An arginine jutted from one of the target's helices, with a cluster of binder side chains gathered around it. It belonged to a TlpA disulfide reductase family protein from Lysobacter, and its partner was a 73-residue minibinder of three helices.

The target sequence was: MLGLSGAACAAELAGAPLTPPPVSAAPPPRTALRIGQAPPEWLGLDRNGRSLQVGQYRGRALLVAFWAGWCGQCRSELPLLAALHRGFGRERLAVVAINHAESRQDFDAFVRLNPGLDFEFVHDPGTVARHYGVRAVPQVFLIDAQGRLTHQQRGYSPEKIEALARELRGLLPSTGRRD

The starting binder was: QDDDFLEKFLAFAKFFQKYGDKAYKAYNEAMDLYYEYLKNGKEDPHLLKRAIRKAEKIREKFEKKFRKFLKRR

Computed backbone of the complex, before any changes:
Amino acid sequence: MLGLSGAACAAELAGAPLTPPPVSAAPPPRTALRIGQAPPEWLGLDRNGRSLQVGQYRGRALLVAFWAGWCGQCRSELPLLAALHRGFGRERLAVVAINHAESRQDFDAFVRLNPGLDFEFVHDPGTVARHYGVRAVPQVFLIDAQGRLTHQQRGYSPEKIEALARELRGLLPSTGRRD
Amino acid sequence: QDDDFLEKFLAFAKFFQKYGDKAYKAYNEAMDLYYEYLKNGKEDPHLLKRAIRKAEKIREKFEKKFRKFLKRR
Repeated sequence: MLGLSGAACAAELAGAPLTPPPVSAAPPPRTALRIGQAPPEWLGLDRNGRSLQVGQYRGRALLVAFWAGWCGQCRSELPLLAALHRGFGRERLAVVAINHAESRQDFDAFVRLNPGLDFEFVHDPGTVARHYGVRAVPQVFLIDAQGRLTHQQRGYSPEKIEALARELRGLLPSTGRRD
Repeated sequence: QDDDFLEKFLAFAKFFQKYGDKAYKAYNEAMDLYYEYLKNGKEDPHLLKRAIRKAEKIREKFEKKFRKFLKRR
């Protein structure tokens, strides 16, 4: 039975990064996220147990990708997302890859077998997917440097990867020239 | 430049789709076998090791081809 340790309680009172408050037992969200809104902040825990939230990525574009190891389309998409991440650069783009509906063991095995996928990996027991309205994989969300949702898409196809790449390019800062 | 990278990425993604039908099928089959063995708790260690090595080799080929596309020009 999991409970808060004394250290976790002290961290909550001291304002250090915390686990999220429990999500209400209310029914799952009925509506998809809207373009232009701030998306749910909670992105889960990284591999070191640290809290990840959308607000940490202010100043960079953020790609949130929901995937599963059993998902063949996800396995085809992830190398292309890694290529985008590497090509546009970590200083302008962050990628958080959220594992959907798999055991911790399956998640750990996939990450260990795919060292070339240089993402921030998160094992999601279901809370992040519920907040984002994700029921199927692959699904991706693009969030701009100001923390607003600018694009989302479901599934994988050559056309969809092209659309994603163009949307992502549009999020990156220009030179700032006014000519 | 970002637009130059985007153009190269899109060209590579189209090539990857055409090239990848057969190569990525083998990768997906290897990963499917690996996940099947994990779920059942029964593993043939030689089949599992072979599936993992095959998946790694295919991913390495993708990275190598992608680097070559980035260097063209």

That arginine was the target's R75, and it faced the binder's second helix. The first helix lay across the target's L80, L84 and F88, and the third passed its L113. Nothing here was tested at the bench: every structure and every effect on binding came from a model. Each candidate carried substitutions in the binder and was compared with the baseline, the best design up to that point.

We begin with D2Y/F9E. D2 had formed a salt bridge with target R92 and rested against F88 and R169, while F9 sat among the target's L80, A83, L84, I161 and A165. The variant was predicted to bind far worse and was dropped. It had no reliable pose. Burying a carboxylate among hydrophobic side chains is costly, and tyrosine cannot form a salt bridge, so either change could have been responsible.

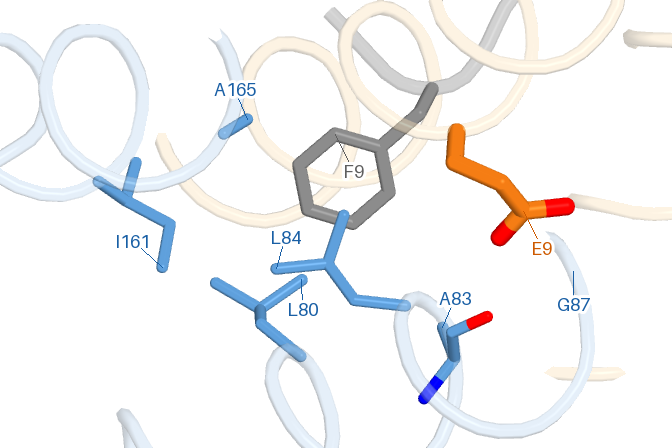
F9E, overlaid on the baseline pose near target L80, L84 and I161, with the old side chain gray, the new one orange and target residues blue. Throughout, dashed lines are the polar contacts of just the one model drawn; the text goes by what most predictions agree on, which may be fewer bonds.

In L6D/Y24N/E63I, L6 had leaned on target A165 and R169, Y24 had grazed R75, S76 and P79, and E63 had lacked a steady partner. Given these substitutions, the binder was expected to bind far worse. The model could not place it with confidence. Losing the leucine's nonpolar packing was one plausible cause, though it was not tested alone.

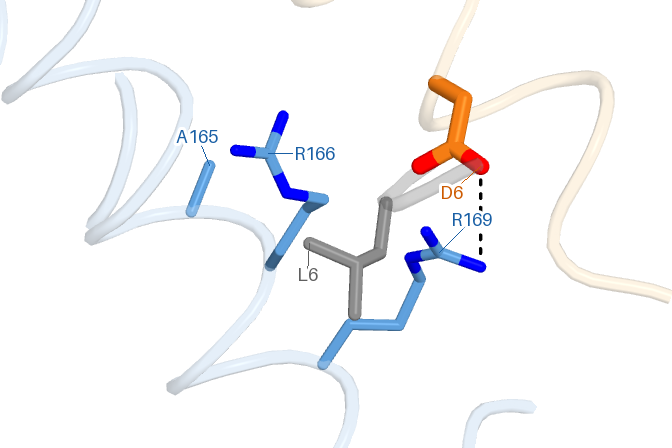
L6D beside target A165, R166 and R169.

D3Q/E56Y replaced an aspartate paired with target R169 and a glutamate that only brushed target L113. Grafting the pair onto the baseline loosened its predicted grip. No trustworthy pose emerged. Neutral glutamine would have given up the salt bridge, but the tyrosine may also have contributed.

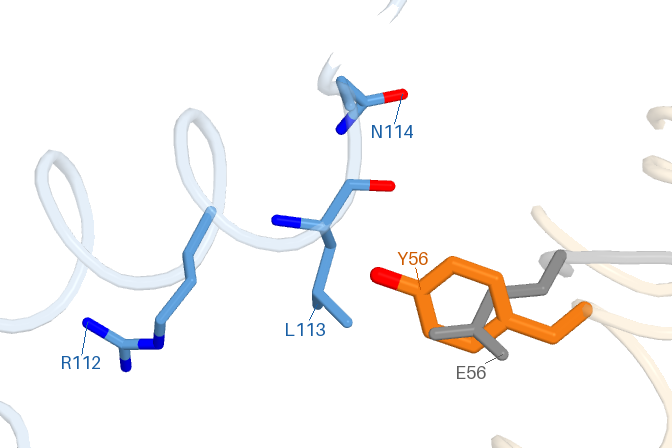
E56Y beside target R112, L113 and N114.

D2S changed only the aspartate that met the target's R92, F88 and R169. This mutant was predicted to bind far less avidly than the baseline, and its placement was uncertain. Here one substitution was enough, which suggested that a negative charge between those target arginines helped anchor the first helix.

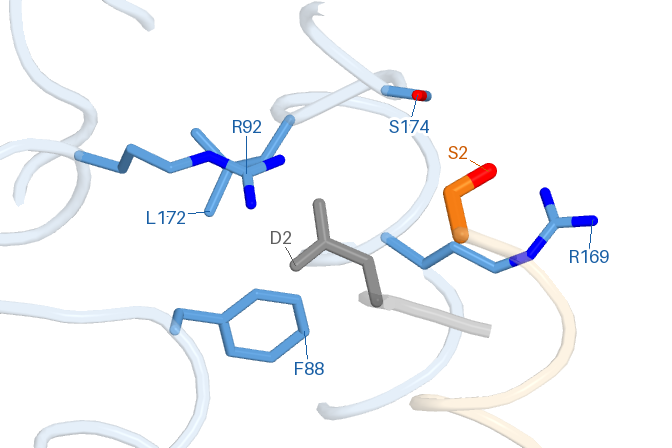
D2S among target F88, R92 and R169.

D3P/L38F/E63L altered the partner of target R169, a leucine just reaching target D106, and the unengaged E63. It was likely a large setback. The model settled on no dependable pose. Proline removed a charge and may have disturbed the start of the helix, although its effect could not be separated from the others.

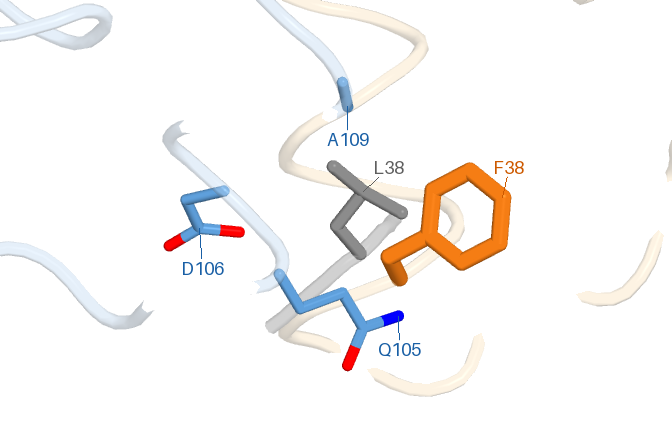
L38F near target Q105, D106 and A109.

E56K reversed the charge of the glutamate at the edge of target L113. It made predicted binding essentially no different, and the baseline stood. The lysine only skimmed the target's R112, L113 and P115, so this position seemed too peripheral for its charge to matter.

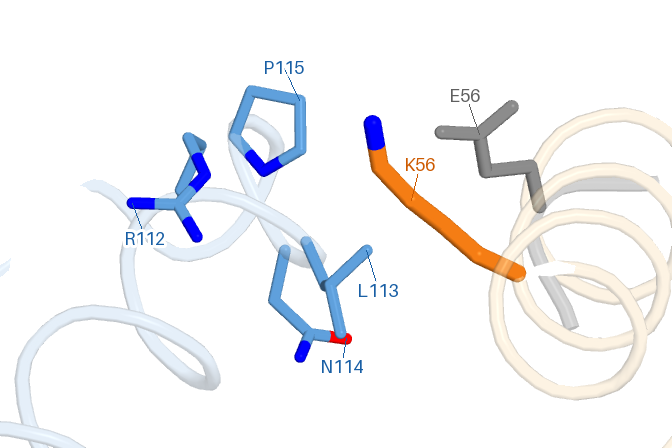
E56K near target R112, L113 and P115.

Next came Y24F/Y27D/R59H. Y24 had lightly touched target R75, S76 and P79; Y27 had lain against R75 and hydrogen-bonded to N114; and R59 had hydrogen-bonded to N114 and the backbone of L113. The variant was computed to bind worse and was set aside. Its pose was unresolved. Replacing the ring at 27 with a short acid may have cost packing, but no single cause was established.

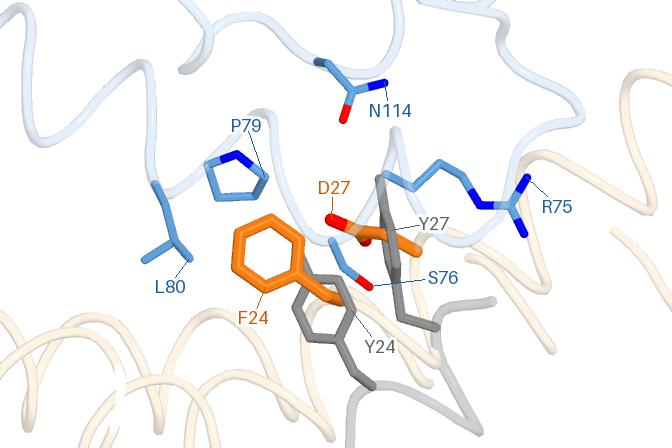
Y24F and Y27D, overlaid on the baseline pose near target R75, S76, P79 and N114.

F16Y added a hydroxyl to a ring resting on target L80. With it, the binder was expected to bind about as before, so it was not kept. The tyrosine retained L80 and hydrogen-bonded to the backbone of target S76, while binder Y27 and M31 gained packing against target N114 and L113. Perhaps the new bond merely repaid the cost of taking the hydroxyl out of water.

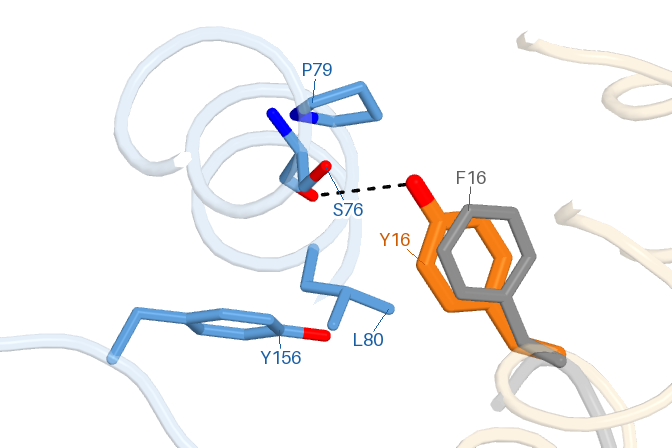
F16Y beside target S76, P79 and L80.

In Q1D/L38R/R59Q, Q1 had no regular partner, L38 had scarcely reached target D106, and R59 had held its hydrogen bonds to target L113 and N114. Adding these substitutions tightened the predicted grip, and this became the baseline. R38 formed a salt bridge with D106, while D1 stayed free. Q59 gave up the hydrogen bonds, and binder N28 lost its packing on target R75. The new charge pair was the most plausible source of the gain, though it was not isolated.

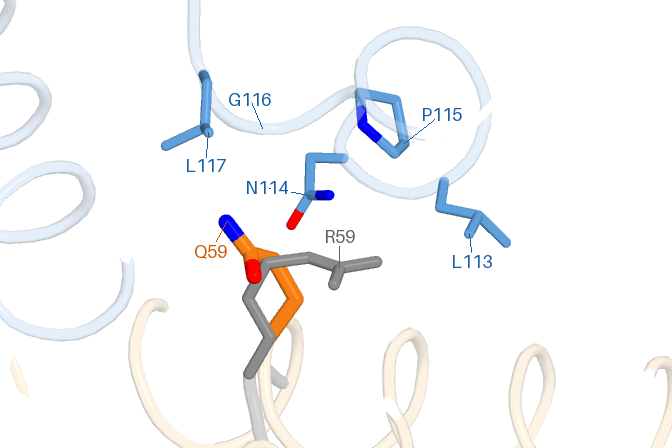
R59Q near target L113, N114, G116 and L117.

R38P then replaced the arginine paired with target D106. The mutant was expected to bind less avidly than the baseline. Proline made no lasting contact, and binder F62 lost its packing on target L80. This fitted a useful salt bridge at 38, although proline could also have distorted the helix.

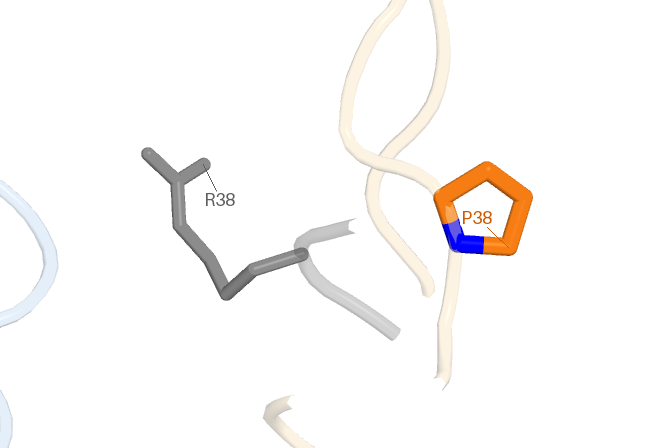
R38P, with the earlier binder overlaid on the new pose and no target residue close enough to draw.

Y24I exchanged a tyrosine that lightly touched target R75 and P79. It was likely a setback. The isoleucine settled against target S76 and binder Y35 gained a hydrogen bond to target E102, but binder F62 came away from target P79. A β-branched side chain may have suited this helical position poorly; the contacts alone gave no clear answer.

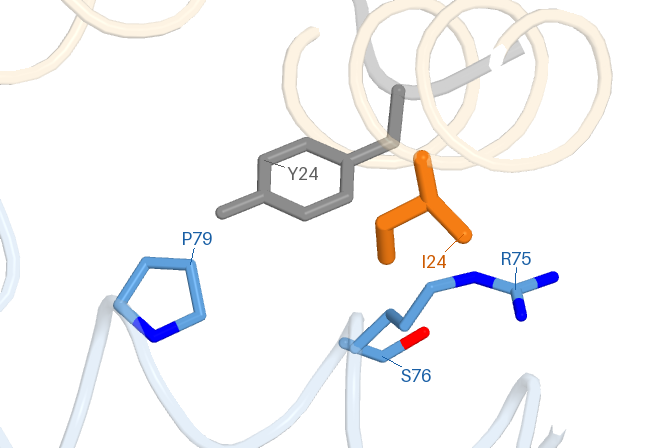
Y24I beside target R75, S76 and P79.

F5L/Y27E/R38M changed a ring lying on target L84, G87 and F88, a ring on target R75, and the partner of target D106. It made predicted binding weaker. The pose shifted: L5 kept G87 and F88 but lost L84, while E27 and M38 ended up by the target's N-terminal stretch. The third helix also lost contacts with target P79, L80 and L113. Giving up aromatic packing and a salt bridge together probably unsettled the fit.

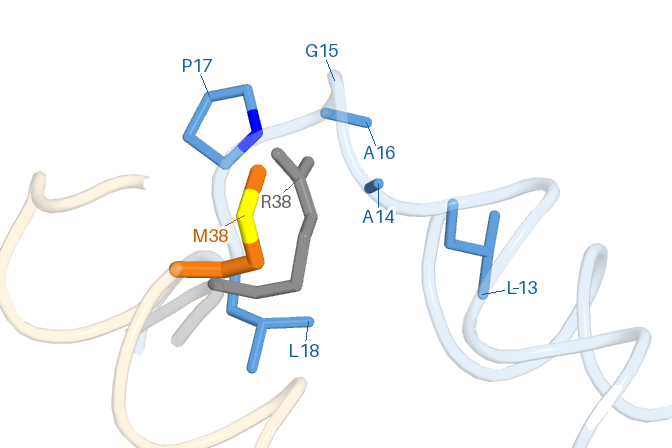
R38M near target A14, A16 and L18, with the earlier binder overlaid on the new pose.

K14R replaced a first-helix lysine that had no consistent contact. The variant was predicted to bind better and was carried forward. R14 formed a salt bridge with target E162, and binder Y35 picked up a hydrogen bond to target E102. Since the charge was unchanged, arginine's reach and broad guanidinium group probably made the difference.

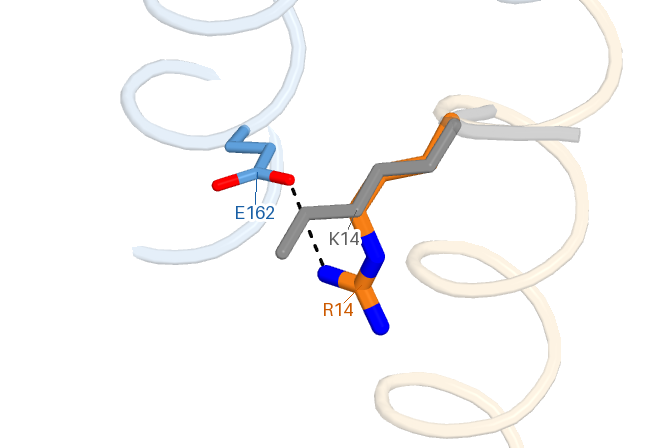
K14R beside target E162.

I52R replaced an isoleucine resting on target L113. Given this substitution, the binder was expected to bind better, and it became the baseline. The arginine still lay against L113; binder F62 gained target A83, while Y35 lost its bond to target E102. Arginine's aliphatic stem could preserve the packing with its charge in water, but the contacts did not fully explain the gain.

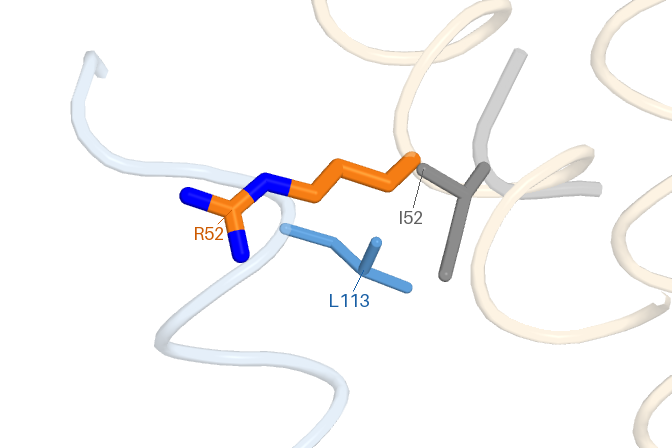
I52R against target L113.

L10M altered the leucine lying against target E162. Putting it into the baseline left the predicted grip about the same, and it was not adopted. Methionine reached target R166 as well as E162, but binder Q17 lost its hydrogen bond and packing with target Y156. The gain and loss may have cancelled.

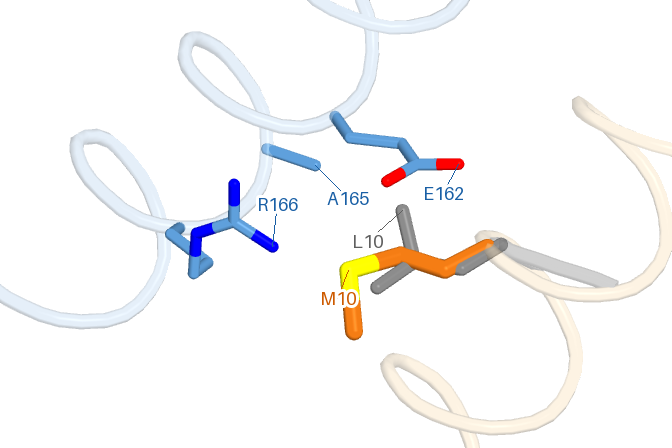
L10M near target E162, A165 and R166.

In I58F/E63D, I58 had made no steady contact and E63 had just brushed target R86. The mutant was predicted to bind more avidly and took over as the baseline. F58 reached target P79, while D63 stayed clear of the target. Binder Y27 regained its hydrogen bond to target N114, and F62 lost target A83. Aromatic rings sit well against proline, making F58 the likelier contributor, though the two substitutions were never separated.

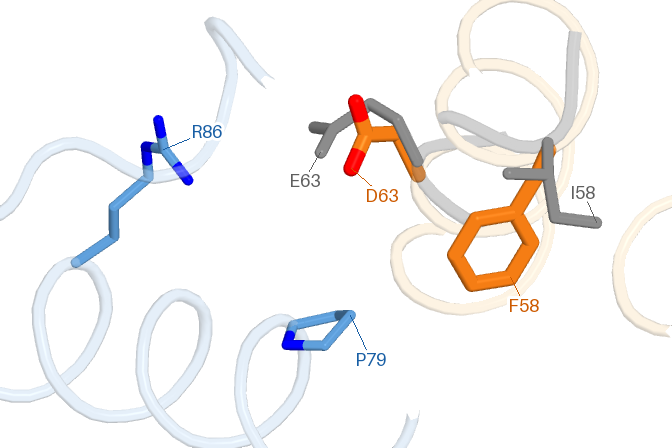
I58F and E63D with target P79 and R86.

Q17S/Y35L/A55S changed a glutamine that hydrogen-bonded to target Y156 and touched P158, a tyrosine spread over target G69, W70 and D106, and an alanine at the fringe of target L113. It was likely a wash, and the baseline remained. S17 kept the hydrogen bond and P158, L35 retained only W70, and S55 hydrogen-bonded to the backbone of L113. That new bond may have offset the reduced packing.

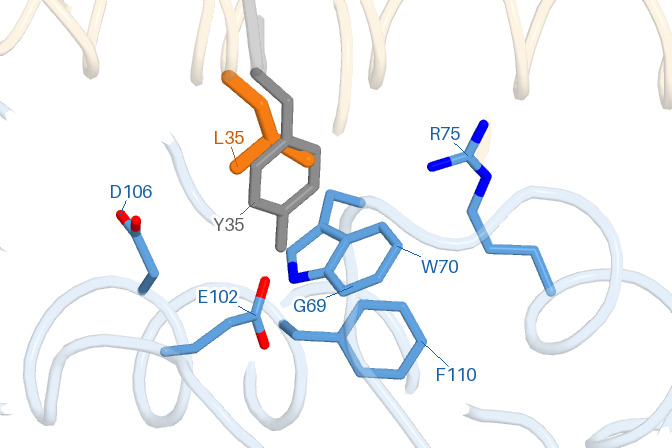
Y35L near target G69, W70 and D106.

The best design overall therefore carried Q1D/K14R/L38R/I52R/I58F/R59Q/E63D. It was predicted to bind far better than the start, with a confidently modelled interface.

Its sequence was: DDDDFLEKFLAFARFFQKYGDKAYKAYNEAMDLYYEYRKNGKEDPHLLKRARRKAEKFQEKFDKKFRKFLKRR

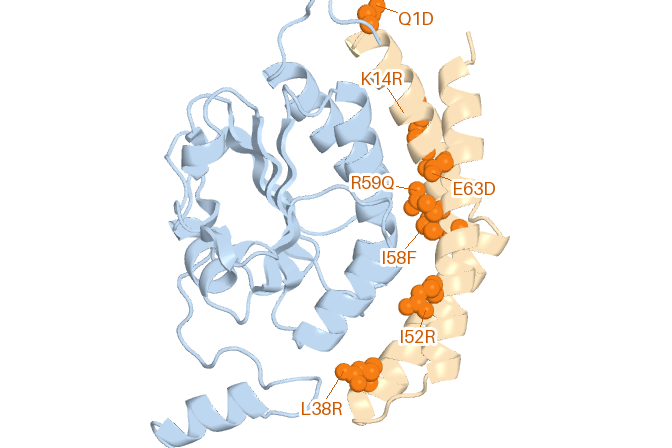
The final complex, with the target pale blue, the binder pale orange and the substituted side chains as orange spheres.

So what did this target want? The predictions favored a hydrophobic face on the first helix, with binder F5, L6, F9 and F16 covering the surface formed by target L80, L84, F88, I161 and A165. Around it they favored complementary charges: aspartates at binder positions 2 and 3 facing target R92 and R169, and arginines at 14 and 38 facing target E162 and D106. Single substitutions supported D2 and R14 most directly.

Our opening arginine, target R75, remained enclosed by binder Y27, N28, M31 and D32, which supplied packing, a hydrogen bond and an opposing charge. Nearby, the models favored tyrosine over isoleucine at binder position 24. On the third helix, the best design set the rings of F58 and F62 against target P79, and arginine at 52 against target L113.

The predictions argued against removing the acid at 2 or placing proline at 38. Less certainly, because other substitutions came along, they argued against acids at 6, 9 and 27 and against losing the charge at 3. Extra contacts alone, as with F16Y and L10M, brought no predicted gain.